# A nanobody at the surface of Burkholderia ribosomal protein S14

The starting design was a 121-residue nanobody lying across strands, loops and a short helical stretch of its target, ribosomal protein S14 from Burkholderia. All structures and binding effects described here were computed, not measured.

Target sequence: MNAHVQVLERSERLLVVRWVEPGRAHFGEQHWKPGRARHPGVCVLSGVQIAYGDEVFRPSGRPTPRNARAMILAVALDGADRARGSGA

Starting nanobody: EVQLVESGGRLVRTGGSLRLSCAASGRGFVIAMMGWFRQAPGKEREVVAAITWGSGTTWHADFVKGRFTISRDNAKNTVYLQMNSLKPEDTAVYYCAALSRDSSGIYKRYWGQGTQVTVSS

Folding the sequences together gives this model.
Amino acid sequence: MNAHVQVLERSERLLVVRWVEPGRAHFGEQHWKPGRARHPGVCVLSGVQIAYGDEVFRPSGRPTPRNARAMILAVALDGADRARGSGA
Amino acid sequence: EVQLVESGGRLVRTGGSLRLSCAASGRGFVIAMMGWFRQAPGKEREVVAAITWGSGTTWHADFVKGRFTISRDNAKNTVYLQMNSLKPEDTAVYYCAALSRDSSGIYKRYWGQGTQVTVSS
């Protein structure tokens, strides 16, 4: 993955993601929604493997964005929240 | 922001063992995950193992499963990679990585400078 990825904001049902993939795609504030992985893949934020059915965030919107296949593993983000003691 | 310092890379014989360490330091951050990547000459950097900071959930690449084990010490902000049954193909620069959240809530990934592991036949 050649994209530079930052999570700018997080709430229960939304990530705001900056995505810069030179020569291919650029999103300053792309909205990503929660869901389950429908294929194996690699978390673009952490680099770890994603299995079918894992809880992920995916790009949303129409028309289908060029990075529609990208996924961020939800548990990667929850680690920081639990480390602060901000669990649900 | 976050500084990552790896240690432990050296020359070892095939079949040998080695433990890598990586300490995170700095201000204004909360660690979400830490992990290890490696890059051999002429190859792309690839994930080796990762661990979430809260729950301690681990991931290991298939090519190291059963041989390498990631672990952490939250009090020291330190992640470890225990490497057993080393093979010449494990020769690479090993990079520590951390995914952290800053005080503004922005998640960023940070890299260490790398530590060389060389496995001789």
């Amino acid at each position: 993955m050649n994209a530079h990825v930052q999570v700018l904001e997080r709430s229960e049902r939304l990530l705001v993601v900056r995505w810069v993939e030179p020569g291919r795609a650029h999103f300053g504030e792309q909205h990503w929604k929660p869901g389950r992985a429908r294929h194996p893949g690699v978390c673009v934020l952490s680099g770890v493997q994603i299995a079918y059915g894992d809880e992920v965030f995916r790009p949303s919107g129409r028309p289908t964005p060029r990075n529609a296949r990208a996924m961020i593993l939800a548990v990667a983000l929850d680690g920081a929240d639990r480390a602060r003691g901000s669990g649900a | 922001e976050v500084q990552l310092v790896e240690s432990g890379g050296r020359l070892v014989r095939t079949g040998g063992s080695l433990r890598l360490s990586c300490a995170a330091s700095g201000r204004g951050f909360v660690i979400a995950m830490m992990g290890w990547f490696r890059q051999a000459p002429g190859k792309e950097r690839e994930v080796v193992a990762a661990i979430t900071w809260g729950s301690g959930t681990t991931w290991h690449a298939d090519f190291v499963k059963g041989r390498f084990t990631i672990s952490r010490d939250n009090a020291k902000n330190t992640v470890y990679l225990q490497m057993n049954s080393l093979k010449p193909e494990d020769t690479a620069v090993y990079y520590c990585a951390a995914l952290s959240r800053d005080s503004s809530g922005i998640y960023k990934r940070y890299w260490g400078q790398g530590t060389q592991v060389t496995v001789s036949s």

Residues are numbered sequentially along each chain, not by an antibody scheme. The binder's CDR1 loop rested against target S46, A76 and A80, while CDR2 covered the hydrophobic V48, L73 and V75. CDR3 reached from target L45 to the strand carrying V7 and L8, and also met L77, A80 and D81. The framework touched target G47.

## CDR3 along the target strand and the L45 loop

The first mutant carried Y107→N. The binder's tyrosine had shared a backbone hydrogen bond with target V7, lain against V7, L77 and A80, and hydrogen-bonded to the backbone of L77. The substitution was expected to lower affinity for the target sharply, and the mutant could not be placed reliably. Asparagine retains the backbone groups but is too small to bridge strand and helix, so losing the ring was the likely cause.

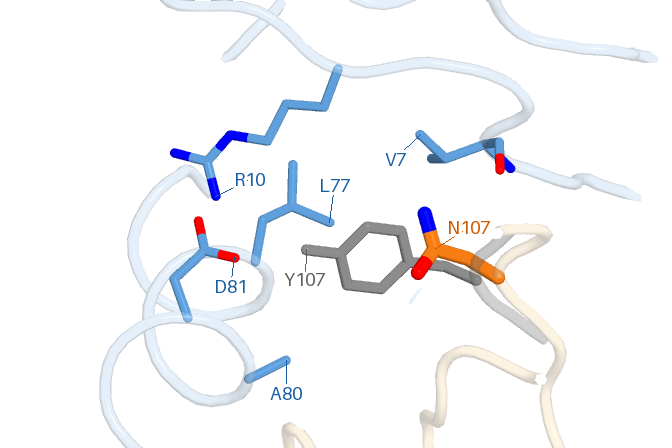
Y107→N laid onto the earlier pose, with the old side chain gray, the new one orange and target V7, R10, L77, A80 and D81 blue. Each close-up shows one of several predicted models, with close polar atoms joined by dashes; the text counts only contacts that most of the models share.

L99→Q replaced a binder leucine that leaned on target L45. The predicted reading was probably no real difference in affinity, and the starting design remained the running best. Glutamine touched target L45 and S46 and hydrogen-bonded to the L45 backbone, while binder A32 and M33 gained contacts with target L77 and V48, respectively. These additions may only have offset the cost of burying a polar amide.

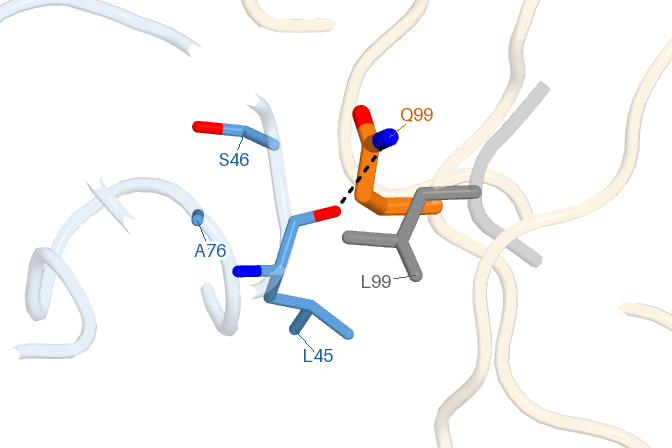
L99→Q beside target L45, S46 and A76.

R109→L removed a binder arginine that hydrogen-bonded to the backbone of target L45. This form was predicted to grip the target less tightly, and no dependable pose emerged. A leucine side chain cannot donate a hydrogen bond, which suggested that this part of the loop needed a polar partner.

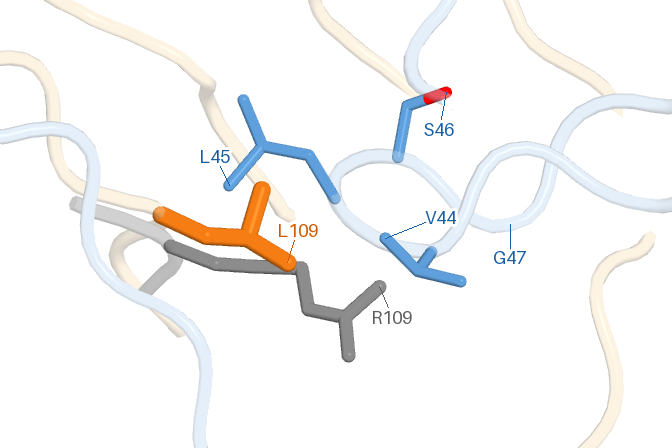
R109→L beside target V44, L45, S46 and G47.

K108→S shortened a binder lysine that only grazed target Q6. Set against the running best, its predicted binding was judged better, and the substitution was carried forward. Serine formed a hydrogen bond with Q6. Its hydroxyl probably met the glutamine amide without the cost of ordering a long, flexible chain.

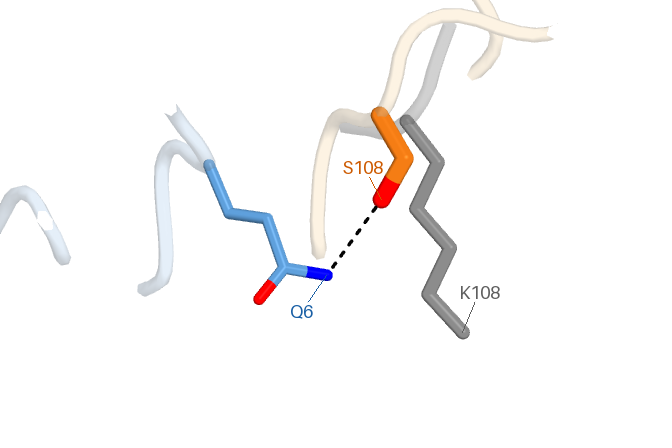
K108→S beside target Q6.

## The binder loops around the target helix

V30→A + S108→A trimmed two binder side chains, the CDR1 valine resting on target A80 and the serine bonded to target Q6. The sequence containing both was predicted to bind far more loosely, and its placement was uncertain. Alanine offered less hydrophobic surface at one site and no hydroxyl at the other, but the two effects could not be separated.

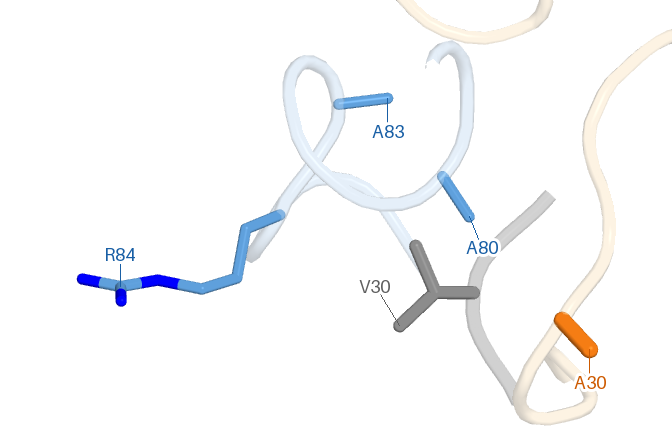
V30→A laid onto the earlier pose, near target A80, A83 and R84.

S100→V altered a CDR3 residue with no lasting contact with the target. It was expected to raise affinity, and it joined K108→S in the running best. Valine made no steady contact either, so the contacts did not explain the gain. A β-branched residue may have helped hold the loop in its binding shape.

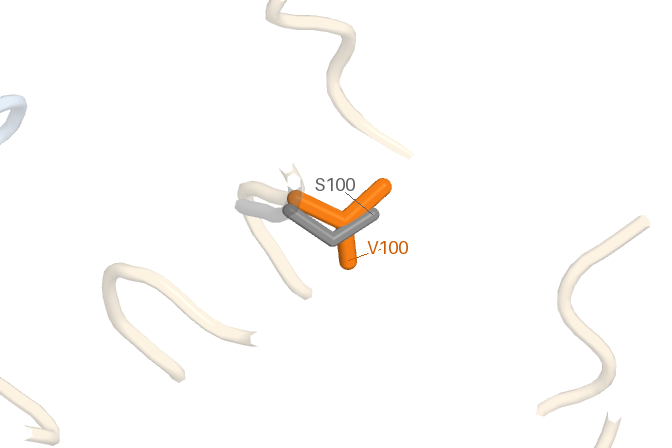
S100→V, with no target residue near enough to be drawn.

T52→F put an aromatic ring in CDR2, where threonine had brushed target V75. The prediction read as a probable loss in affinity. Phenylalanine settled against target V75 and A76, but binder M33 lost its own contact with A76. The ring apparently gained its place at a neighbour's expense.

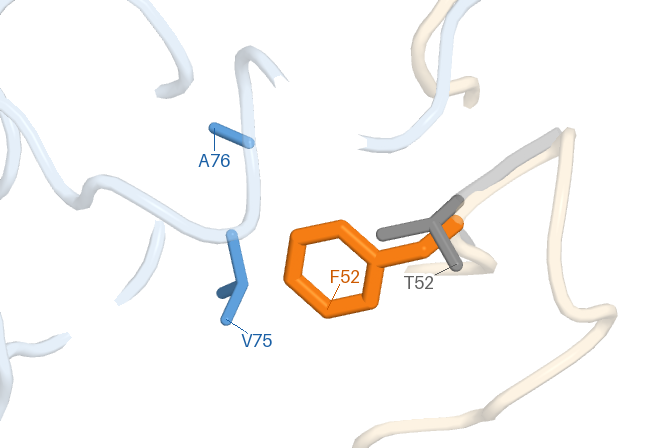
T52→F beside target V75 and A76.

I31→W + I106→L changed two binder isoleucines, the first skimming target G79 and A80, the second lying against Q6 and L8. This form was modelled as gripping the target less tightly. The pose shifted, tryptophan made only glancing contacts, and leucine kept Q6 but lost L8. Binder Y107 also lost its backbone hydrogen bond to target V7, and binder R101 its contact with A80, while CDR3 gained contacts at target L45 and S46. Loosening from the strand was a plausible cause, though neither substitution could be blamed alone.

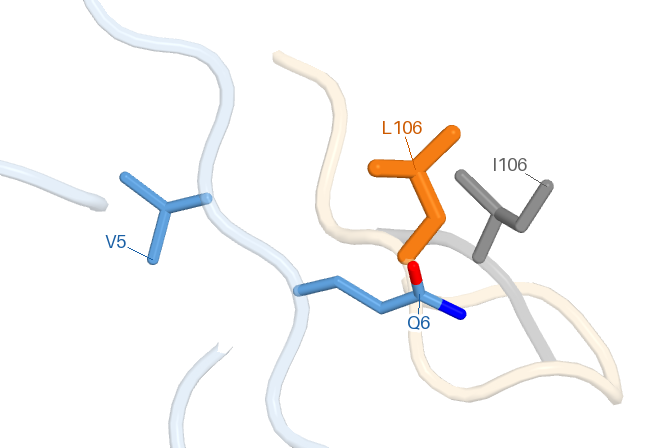
I106→L near target V5 and Q6, with the old binder laid onto the new pose.

M33→E + R101→W replaced a CDR1 methionine nestled among target S46, V48 and A76, and a CDR3 arginine that touched target A80 near the like-charged R84. Compared with the running best, its computed binding was judged far worse, and no trustworthy pose was found. Burying a carboxylate in the methionine's largely nonpolar site would be costly, although the bulky tryptophan may also have contributed.

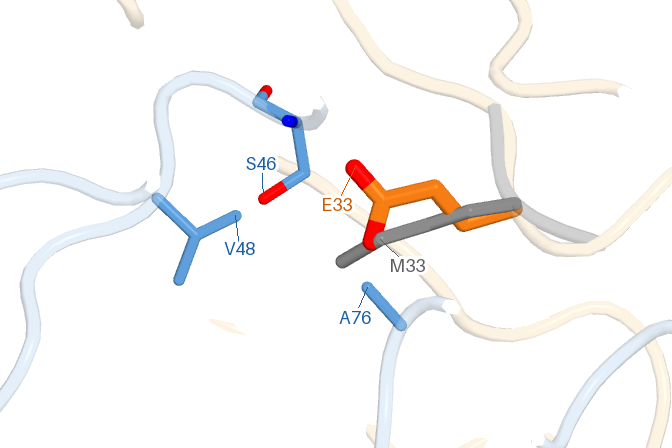
M33→E laid onto the earlier pose, among target S46, V48 and A76.

## The strand contacts at target Q6 and V48

I106→L + S108→N changed two binder residues facing target Q6: the isoleucine that also touched L8, and the hydrogen-bonding serine. The sequence containing this pair was predicted to bind much more loosely. Leucine held no steady contact, and asparagine merely grazed target H4. New contacts from binder T52 to target V75 and from binder R109 to target S46 apparently did not compensate. Both mutants containing L106 had lost the L8 contact, hinting that side-chain branching mattered there, but leucine was never tested alone.

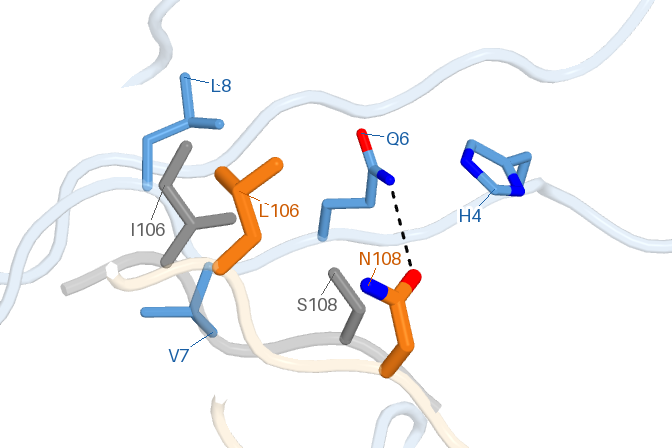
I106→L + S108→N beside target H4, Q6, V7 and L8.

W59→F reduced the CDR2 ring that covered target V48, L73 and V75. It was expected to leave affinity essentially intact, and the running best kept its tryptophan. Phenylalanine retained V48 and L73 but not V75, while binder R109 gained a hydrogen bond to the backbone of target S46. The smaller aromatic seemed sufficient for this hydrophobic patch.

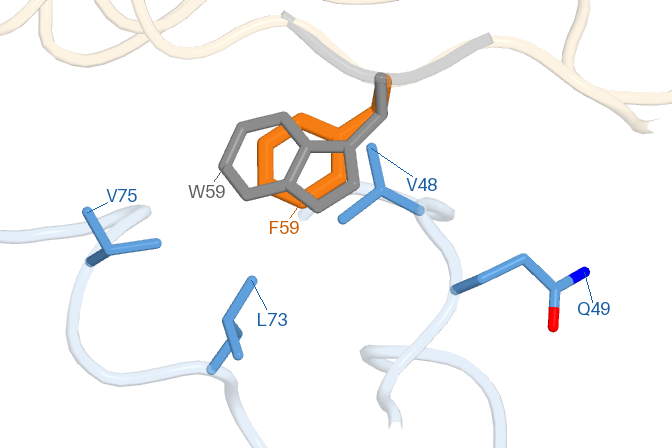
W59→F beside target V48, Q49, L73 and V75.

## The centre of the interface and its edges

G54→S + L99→I combined a change in CDR2, where glycine lay just within reach of target G79 and R82, with one in CDR3, where leucine now touched target L45 and A76. The predicted reading was a probable gain in affinity, and both substitutions entered the running best. Serine remained as peripheral as glycine, while isoleucine fitted against L45 and S46. Binder A32 exchanged target A80 for L77, and binder T52 closed onto V75. A better fit near the helix might explain the gain, but neither substitution could claim it alone.

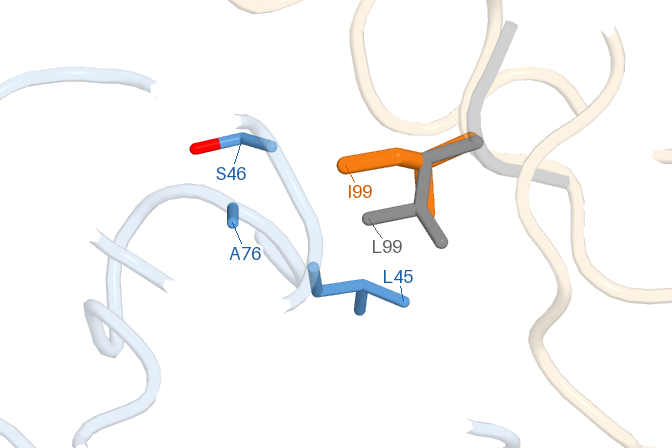
L99→I beside target L45, S46 and A76.

A32→G + M33→I altered adjacent CDR1 residues, the alanine touching target L77 and the methionine spanning S46, V48 and A76. This form was predicted to grip the target far less tightly. Glycine only brushed A76, and isoleucine kept S46 and A76 but fell short of V48, although binder R109 gained a hydrogen bond to the backbone of target V44. Lost hydrophobic contact, perhaps with a more flexible loop, was the likely cost of the pair.

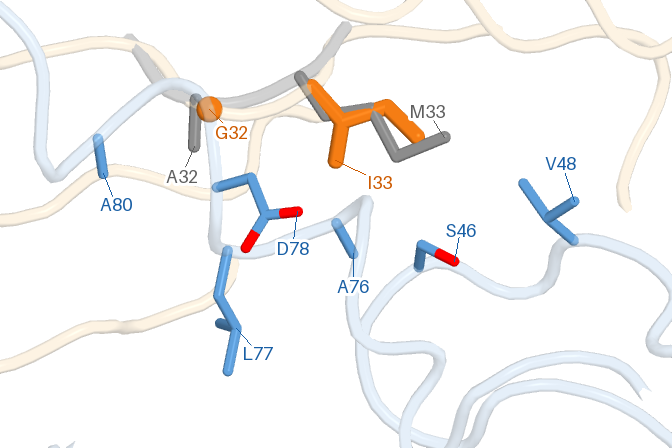
A32→G + M33→I among target S46, V48, A76, L77, D78 and A80.

I106→V took one carbon from the binder residue lying against target Q6 and L8. Its predicted binding was judged about equivalent to that of the running best, which kept isoleucine. Valine preserved both contacts, and binder W59 picked up target L73. Valine shares the β-branching that leucine lacks, consistent with shape mattering more than size on this strand.

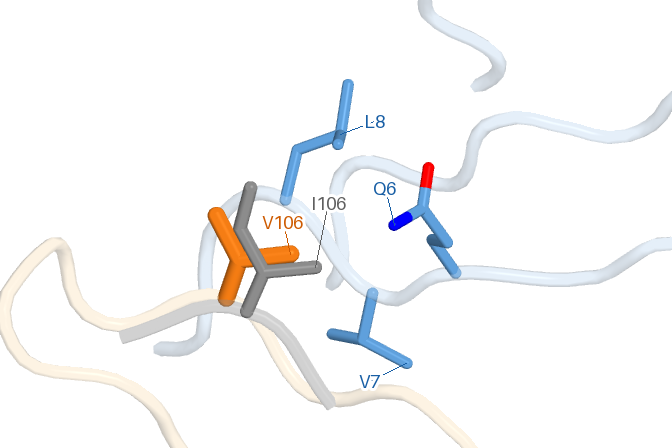
I106→V beside target Q6, V7 and L8.

V30→N placed an amide where the binder's valine met target A80. The sequence containing it was predicted to bind with about unchanged tightness, and valine was retained. Asparagine still touched A80, suggesting that this position could accept a polar side chain of similar size.

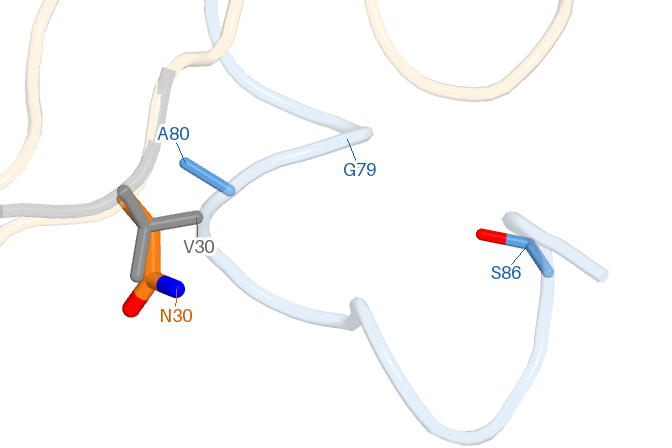
V30→N beside target G79, A80 and S86.

I99→R introduced a long, charged side chain where the binder's isoleucine sat against target L45 and S46. It was expected to lower affinity greatly. The nanobody was modelled in a different pose, with arginine forming salt bridges to target E12 and E55, hydrogen-bonding to the E12 backbone and touching F57. The original site had accepted leucine, glutamine and isoleucine, so it probably could not accommodate arginine's length and charge.

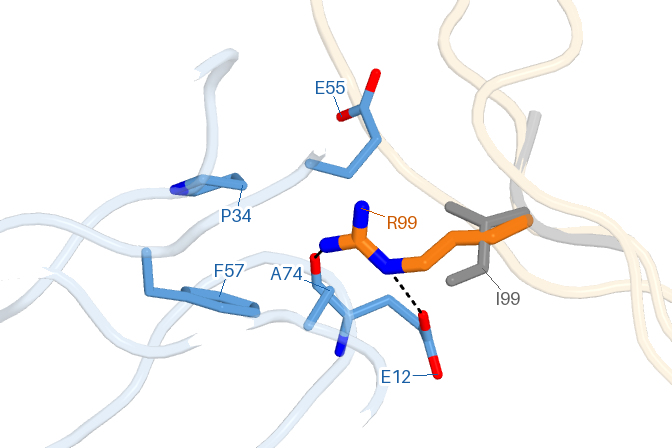
I99→R near target E12, P34, E55, F57 and A74, with the old binder laid onto the new pose.

## The interface as a whole

The best design overall carried G54→S + L99→I + S100→V + K108→S. Its predicted binding was far better than that of the start, and its interface was modelled with confidence.

Best sequence: EVQLVESGGRLVRTGGSLRLSCAASGRGFVIAMMGWFRQAPGKEREVVAAITWSSGTTWHADFVKGRFTISRDNAKNTVYLQMNSLKPEDTAVYYCAAIVRDSSGIYSRYWGQGTQVTVSS

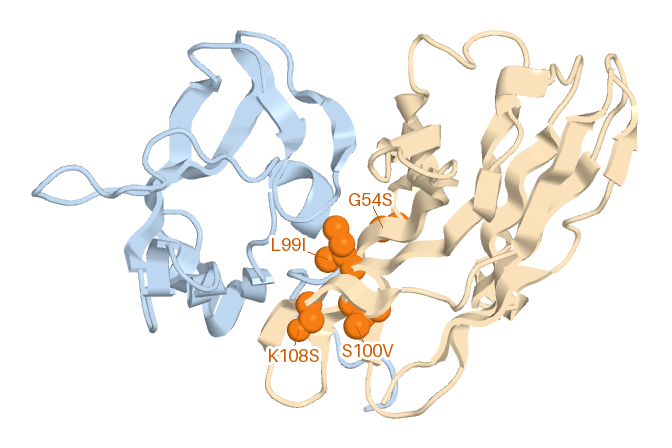
The whole final complex, with the target pale blue, the binder pale orange and the side chains that differ from the start as orange spheres.

The predictions favored a binder whose CDR3 held both the target's Q6 to L8 strand and its L45 loop. That meant tyrosine at binder position 107 to bridge strand and helix, a small hydrogen-bonding serine at 108, arginine at 109 for the loop backbone, and isoleucine or valine at 106. They also favored a medium-sized, uncharged residue at 99 and valine at 100. Toward the helix and target V48, the preferred binder kept the nonpolar A32 and M33, a compact residue at 52 and an aromatic at 59. Position 30 accepted valine or asparagine, and serine at 54 was assessed only alongside isoleucine at 99.

The predictions disfavored asparagine at binder position 107, leucine at 109, a bulky ring at 52 and arginine at 99. On the less certain evidence of paired substitutions, they also argued against leucine at 106, removing the hydroxyl at 108, shrinking 30 or 32, and placing a charged or shorter side chain at 33. New contacts did not by themselves signal better predicted binding, particularly when they came at the expense of those along the strand or around binder M33.